The antibody studied here covers a short loop and the neighbouring strands of a cold shock domain-containing protein from Zooshikella. All structures and outcomes are model predictions, untested by experiment.

Target: MNTQCVGHVKWYCQNNGIGCIDIDGVIQVYINHSSFKEPGRYQLTPGQEVRLLLSRKGKGTHLASHVSPI

Starting Fv: VH: QVQLVQSGAEVKKPGSSVKVSCKAFGGSISDYVISWVRQAPGQGLEWMGRISAYLDAANYAQKFQGRVTLIADKSTNTAYMELSSLRSEDTAVYYCAGVKTGLSYLGLQIWGQGTMVTVSS VL: DIQMTQSPSSLSASVGDRVTITCRASQGIDNNLAWYQQKPEKAPKSLIYAASSLQSGVPSRFSGSGSGTDFTLTISSLQPEDFATYYCQQDYSNPPTFGGGTKVEIK

Backbone model:
Amino acid sequence: MNTQCVGHVKWYCQNNGIGCIDIDGVIQVYINHSSFKEPGRYQLTPGQEVRLLLSRKGKGTHLASHVSPI
Amino acid sequence: QVQLVQSGAEVKKPGSSVKVSCKAFGGSISDYVISWVRQAPGQGLEWMGRISAYLDAANYAQKFQGRVTLIADKSTNTAYMELSSLRSEDTAVYYCAGVKTGLSYLGLQIWGQGTMVTVSS
Amino acid sequence: DIQMTQSPSSLSASVGDRVTITCRASQGIDNNLAWYQQKPEKAPKSLIYAASSLQSGVPSRFSGSGSGTDFTLTISSLQPEDFATYYCQQDYSNPPTFGGGTKVEIK
Repeated sequence: MNTQCVGHVKWYCQNNGIGCIDIDGVIQVYINHSSFKEPGRYQLTPGQEVRLLLSRKGKGTHLASHVSPI
Repeated sequence: QVQLVQSGAEVKKPGSSVKVSCKAFGGSISDYVISWVRQAPGQGLEWMGRISAYLDAANYAQKFQGRVTLIADKSTNTAYMELSSLRSEDTAVYYCAGVKTGLSYLGLQIWGQGTMVTVSS
Repeated sequence: DIQMTQSPSSLSASVGDRVTITCRASQGIDNNLAWYQQKPEKAPKSLIYAASSLQSGVPSRFSGSGSGTDFTLTISSLQPEDFATYYCQQDYSNPPTFGGGTKVEIK
């Protein structure tokens, strides 16, 4: 099941296109190029809010998709 | 606005467990991230953990890891905090407090009235 | 854990006084700081979020400032209902942590 969430950027590496999103202080999820809703080059800063879909991967891990800056 | 109403005061013996309830009125517990904060007599506030029923996830302060369990029950619209292996230093008022999911930057906006837990031999 | 140091721990003031309370974080927390007011035998009440934003219904005599590590709560003209203990809290990183509190007493 995909859950619509608002999270905030913990860190983002623009050169590698990878980062980490915190959701309500209870989930942290890693993102990469394929996580974004729209293809493109992103500059995300710590604290920046994003929308995403959260899904379970199993064993208490999560996947982010459809990530977009608010 | 949602109101949080907590269960009544409890007196417990060392080594036992306590389970404090926090019922939401005027809205769904699933719309909130519920934190638990305690305050020993004459002391400051201490954060214990938080739970999101919406995300089915919790995070605990390391000090309480292994002794505290947070539960959110959508069917009764109630959050619970269970603290085990009680000691005298666990004597405190226990608060539940909430903020809407996705809006955690607003801080803890709604607070329950507090539940006194006294641990004495 | 991020330590939050409040000062002073207590102060005495008269109605009408300007009161300033400080809160220092042990590392940068951007603007992820909240202020709470607590009266005896009551739950805390949220005053300020994001360092400087007033919660709905909070009187304009309350203001917050600062970013990074150094933060201030100011009450421009103390009222009788403002005698309470004030706490800062960071939620920049887990676990959220509170300052030790500042008790504002009647002089």

Numbering is sequential along each chain. Antibody residues are marked VH or VL; unmarked residues are the target's. Each design mutates the template, the best design so far.

What happens with VH Leu55 to Gln and VH Leu103 to Gln? The first leucine rests against Ile23, Val26 and Ile27; the second grazes Asp24.

Prediction: The design ranks worse. Contacts persist, so polar glutamine may simply suit that hydrophobic patch less well.

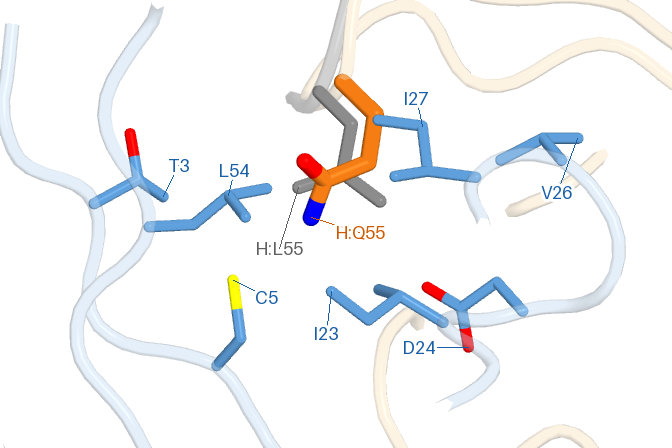
VH Leu55 to Gln beside Ile23, Val26 and Ile27, with the old side chain gray, the new orange and the target blue. The close-ups each come from a single predicted structure, whose polar contacts are dashed; only those that persist from model to model count as bonds in the text.

How do VH Arg50, VH Ala58 and VH Ser104, each to Asn, fare? Respectively, they cover Gly25 and Val26, brush Val26, and hydrogen-bond to Asp24.

Prediction: Together they rank far worse. VH Asn50 hydrogen-bonds to Gly25 and VH Asn104 to His8, apparently without compensating for the contacts lost.

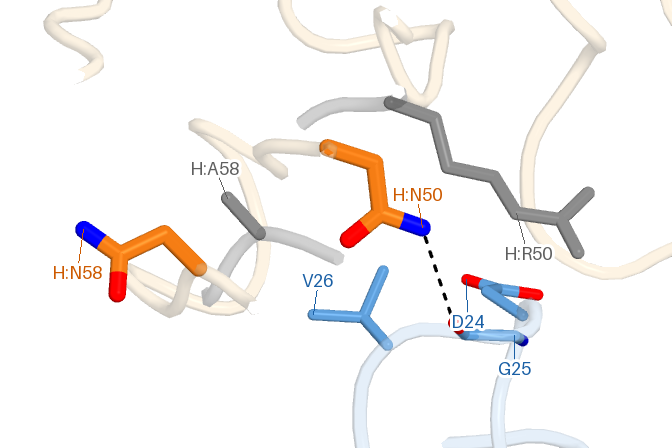
VH Arg50 and VH Ala58 to Asn near Gly25 and Val26.

What about VH Ser104 to Asp with VL Asn94 to His? The originals hydrogen-bond to Asp24 and the Gly25 backbone, respectively.

Prediction: This ranks far worse, and the antibody cannot be placed reliably. Repulsion between the new aspartate and Asp24 may contribute.

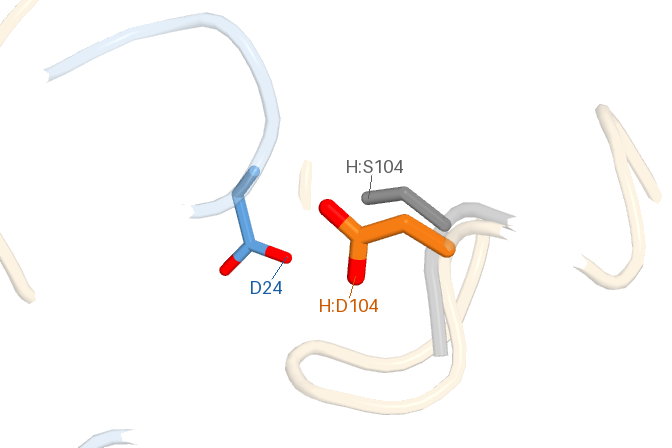
VH Ser104 to Asp beside Asp24.

VH Asp56 forms a salt bridge with target Arg56, and VH Leu103 skims Asp24. What follows from VH Asp56 to Glu and VH Leu103 to Ile?

Prediction: The ranking hardly moves. Glutamate keeps the bridge and gains a backbone hydrogen bond, perhaps offsetting the lost bond between VH Ser104 and Asp24.

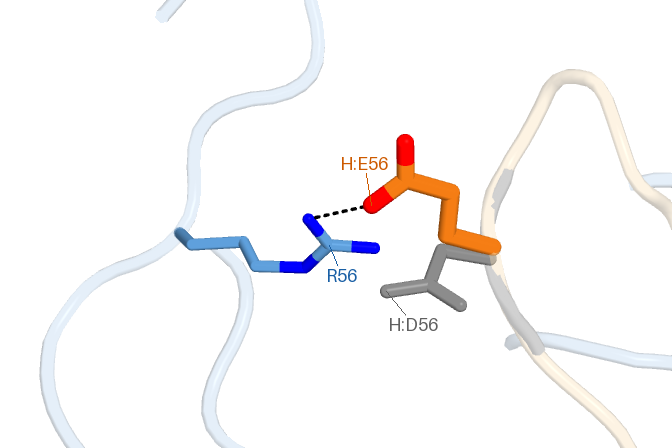
VH Asp56 to Glu beside target Arg56.

What comes of VH Leu55 to Trp, VH Ala58 to Trp and VH Ser104 to Lys? The originals cover the hydrophobic patch, graze Val26 and bond to Asp24, respectively.

Prediction: The combination ranks worse. VH Trp55 additionally reaches Thr3, Cys5, Asp24 and Leu54, while VH Lys104 meets Asp24 without the hydrogen bond. Broader contact need not mean better fit.

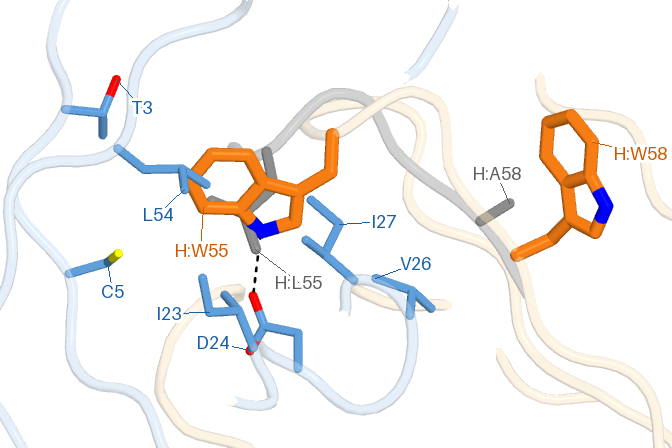
VH Leu55 and VH Ala58 to Trp near Ile23, Val26 and Ile27.

VH Ala57 sits against Val26 and Ile27, while Asp24 has a faint contact with VH Thr101 and a bond from VH Ser104. What if they become Ser, Asn and Pro, respectively?

Prediction: The result ranks far worse, with no dependable binding geometry. Added polarity beside the hydrophobic patch or a constrained CDR-H3 could be responsible.

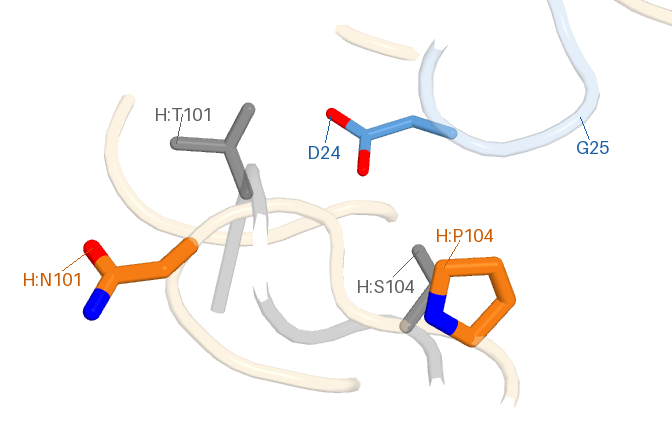
VH Ser104 to Pro and VH Thr101 to Asn near Asp24 and Gly25.

How about VH Leu55 to Gln, VH Asp56 to Gln and VH Tyr105 to Thr? These positions meet the hydrophobic patch, target Arg56 and, marginally, Glu49.

Prediction: This design ranks far worse. Neutral VH Gln56 loses the salt bridge, probably compounding the cost of polar VH Gln55. The VH Ser104 bond also disappears.

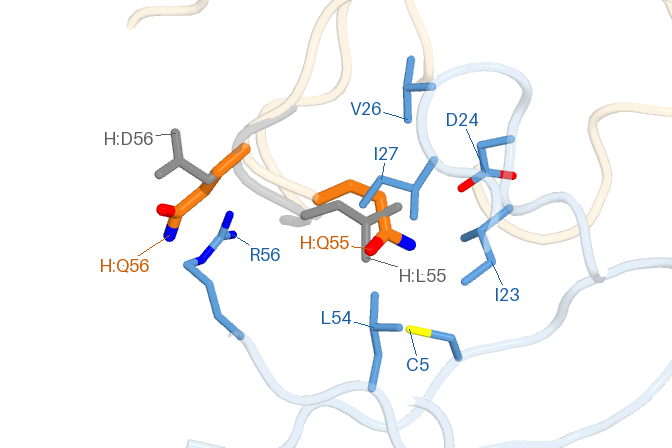
VH Leu55 and VH Asp56 to Gln near Ile27 and target Arg56.

What do VH Ser52 to Thr and VH Leu55 to Phe do? Serine just reaches Val26, and leucine covers the hydrophobic patch.

Prediction: They rank worse. VH Thr52 meets Val26 and Ile27, but VH Phe55 trades Ile23 and Val26 for Leu54, Arg56 and His62, suggesting that the ring fits leucine's place poorly.

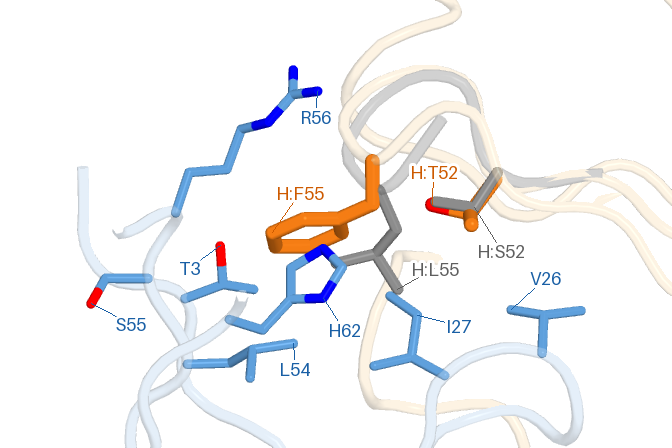
VH Leu55 to Phe and VH Ser52 to Thr near Val26, Ile27 and His62.

What about VH Gly102 to Asp with VL Asn94 to Gly? The glycine backbone hydrogen-bonds to Asp24, the asparagine to Gly25.

Prediction: The pair ranks far worse and its placement is uncertain. Likely liabilities are an acid beside Asp24 and the loss of asparagine's amide.

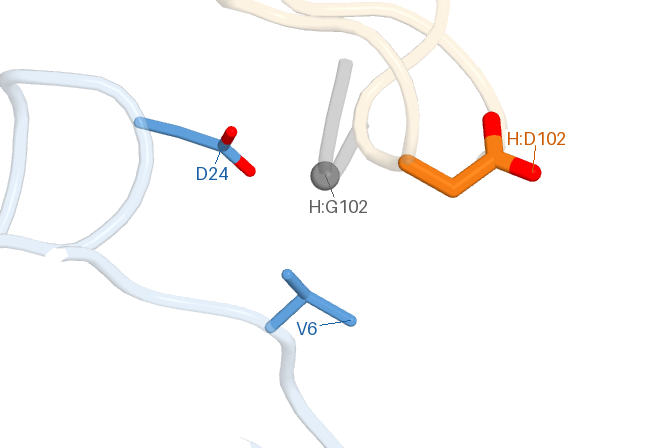
VH Gly102 to Asp near Val6 and Asp24.

How do VH Tyr54 to Ser, VH Thr101 to Tyr and VH Gly102 to Tyr fare? The original tyrosine lies against Thr3 and bonds to the Gln4 backbone; threonine grazes Asp24, and glycine bonds to it.

Prediction: The ranking is worse. VH Tyr102 reaches His8, Asp24 and Gly25, but VH Ser54 abandons Thr3 and Gln4, and the hydrogen bonds around the target loop rearrange. The losses seem to outweigh the gains.

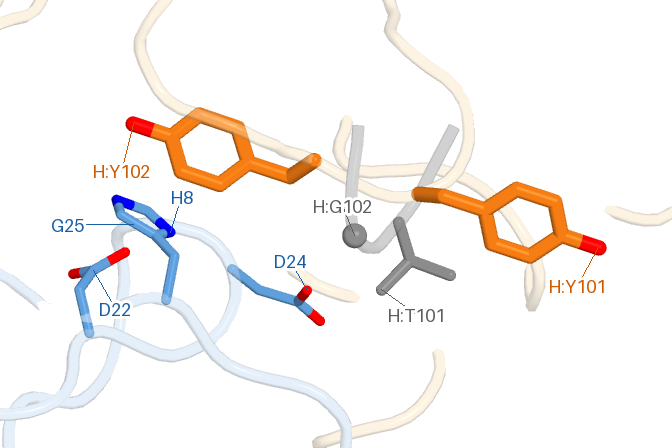
VH Gly102 and VH Thr101 to Tyr near His8 and Asp24.

What follows from VH Tyr54 to Glu, VH Ala58 to Met and VH Leu103 to Pro? Tyrosine holds Thr3 and Gln4; the others brush Val26 and Asp24.

Prediction: This ranks far worse, yielding no trustworthy complex. Losing the aromatic ring may matter, as may proline's restricted backbone.

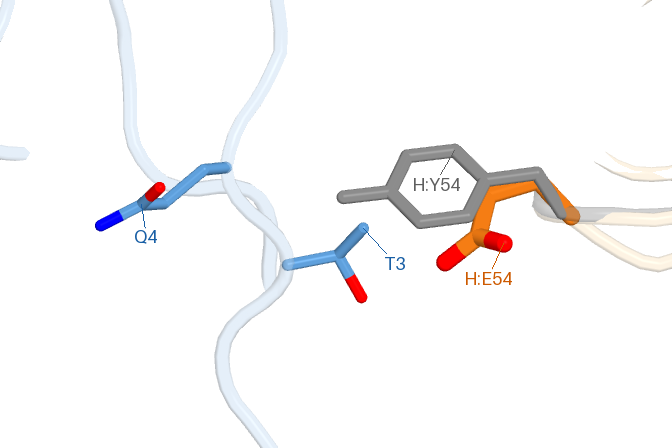
VH Tyr54 to Glu beside Thr3 and Gln4.

What about VH Arg50 to Asn, VH Ala58 to Asp and VH Thr101 to Trp? Arginine lies over Gly25 and Val26; the others skim Val26 and Asp24.

Prediction: The trio ranks far worse, and its contacts cannot be assigned confidently. Both designs removing VH Arg50 suffer, hinting that it matters, though neither isolates it.

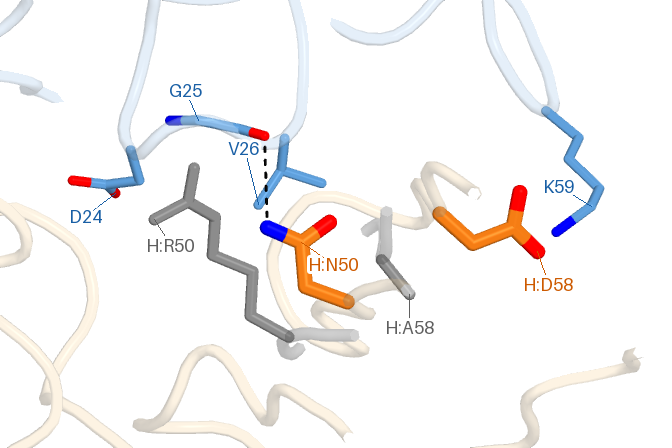
VH Arg50 to Asn and VH Ala58 to Asp near Gly25 and Val26.

What happens with VH Thr101 to Arg and VH Leu103 to Gln, where both originals only graze Asp24?

Prediction: The design ranks better and becomes the template. Both new residues remain peripheral and VH Ser104 loses its bond, so contacts do not explain the gain. Arginine might attract Asp24 at a distance.

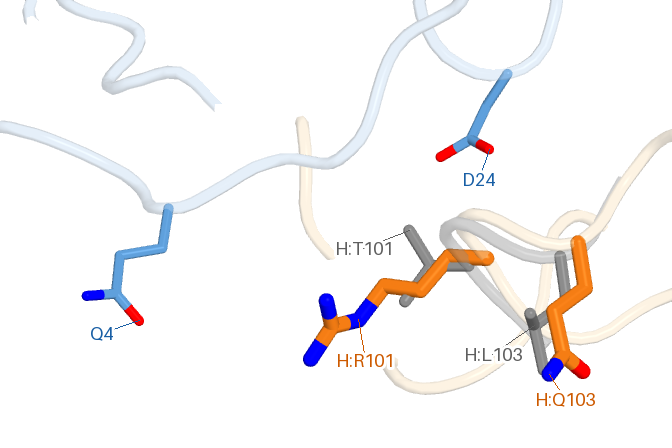
VH Thr101 to Arg and VH Leu103 to Gln near Gln4 and Asp24.

How do VH Lys100 to Arg and VH Ser104 to Leu fare? Neither original touches the target consistently in this template.

Prediction: They rank about level, so the template stays. VH Leu104 meets Asp24 and the VH Asp56 salt bridge is regained, while VH Arg50 leaves Val26; these changes may cancel.

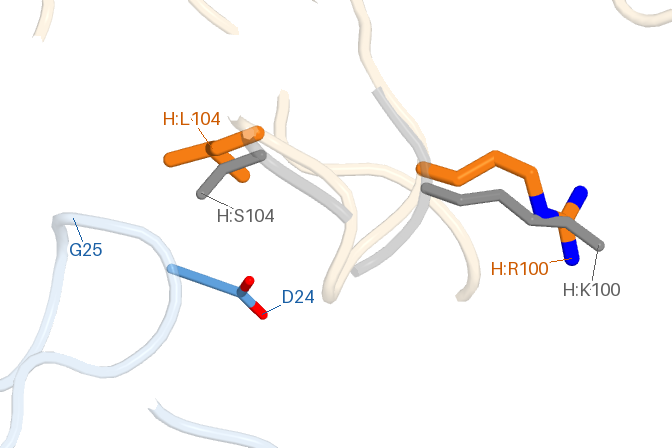
VH Ser104 to Leu and VH Lys100 to Arg near Asp24 and Gly25.

What comes of VH Ser104 to Leu, VH Gly107 to Pro and VL Asn32 to Asp, all at positions without lasting target contact?

Prediction: This ranks better, and all three mutations enter the template. VH Leu104 settles against His8 and Gly47, VH Leu106 meets Asp24, and VH Asp56 gains a salt bridge and backbone bond to target Arg56. Since the previous design gains nothing with the same leucine, the proline or aspartate may help indirectly, perhaps by positioning CDR-H3.

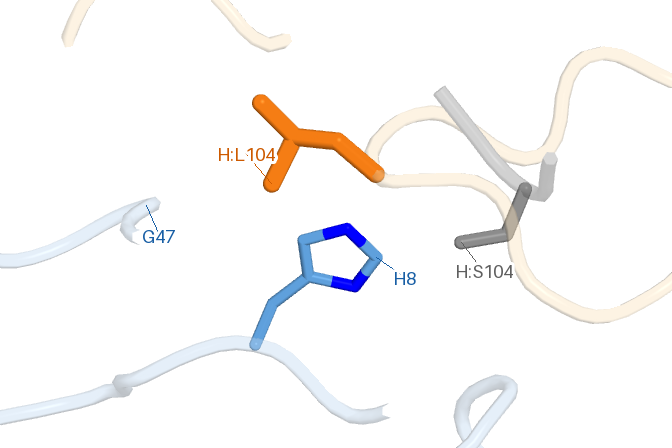
VH Ser104 to Leu beside His8 and Gly47.

What about VH Asn59 to Thr and VH Leu104 to Pro? Asparagine brushes Gly25 and Val26; leucine covers His8 and Gly47.

Prediction: The pair ranks worse. VH Thr59 rests on Val26, but VH Pro104 retains only His8, probably lacking leucine's reach.

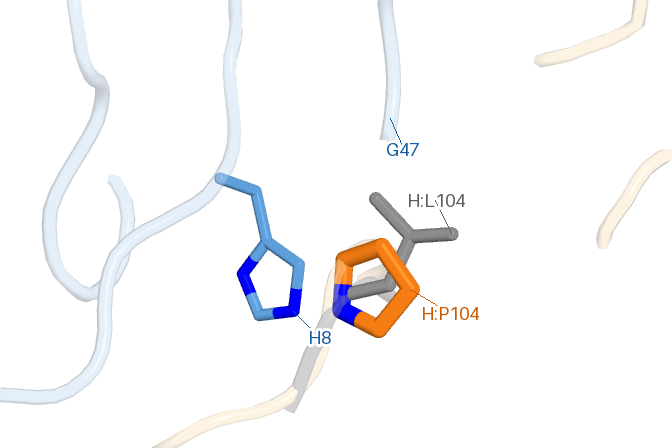
VH Leu104 to Pro beside His8 and Gly47.

What do VH Leu55 to Phe, VH Ala58 to Phe and VH Arg101 to Ala do? Leucine now contacts Ile23 and Ile27; the others graze Val26 and Asp24.

Prediction: They rank worse. VH Phe55 adds Cys5 and Leu54, but VH Tyr54 loses its hydrogen bond and VH Asp56 its bonds to target Arg56, suggesting that bulk displaces these neighbours. Removing VH Arg101 may also cost something.

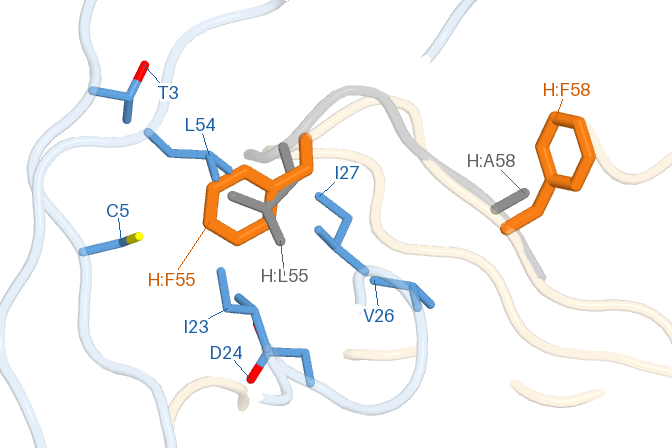
VH Leu55 and VH Ala58 to Phe near Cys5, Ile23 and Ile27.

The best design carries VH Arg101, VH Gln103, VH Leu104, VH Pro107 and VL Asp32, and ranks far better than the start, with a confidently predicted interface.

Final Fv: VH: QVQLVQSGAEVKKPGSSVKVSCKAFGGSISDYVISWVRQAPGQGLEWMGRISAYLDAANYAQKFQGRVTLIADKSTNTAYMELSSLRSEDTAVYYCAGVKRGQLYLPLQIWGQGTMVTVSS VL: DIQMTQSPSSLSASVGDRVTITCRASQGIDNDLAWYQQKPEKAPKSLIYAASSLQSGVPSRFSGSGSGTDFTLTISSLQPEDFATYYCQQDYSNPPTFGGGTKVEIK

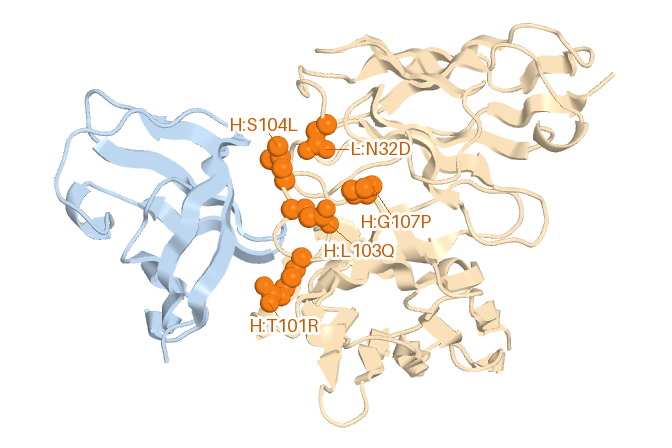
The final complex, target pale blue and antibody pale orange, with mutated side chains as orange spheres.

Against this target, the predictions favor keeping CDR-H2's chemistry: aromatic VH Tyr54 at Thr3 and Gln4, aliphatic VH Leu55 and small VH Ala57 on the hydrophobic patch, and an acid at VH position 56 facing target Arg56. Around Asp24 and Gly25 they favor hydrogen bonds from VH Arg50, the VH Gly102 backbone and VL Asn94. Positive VH Arg101 and hydrophobic VH Leu104 appear helpful, though only tested in combinations. They disfavor designs that add acids beside Asp24, put glutamine or aromatic rings at VH position 55, or place proline at VH position 104.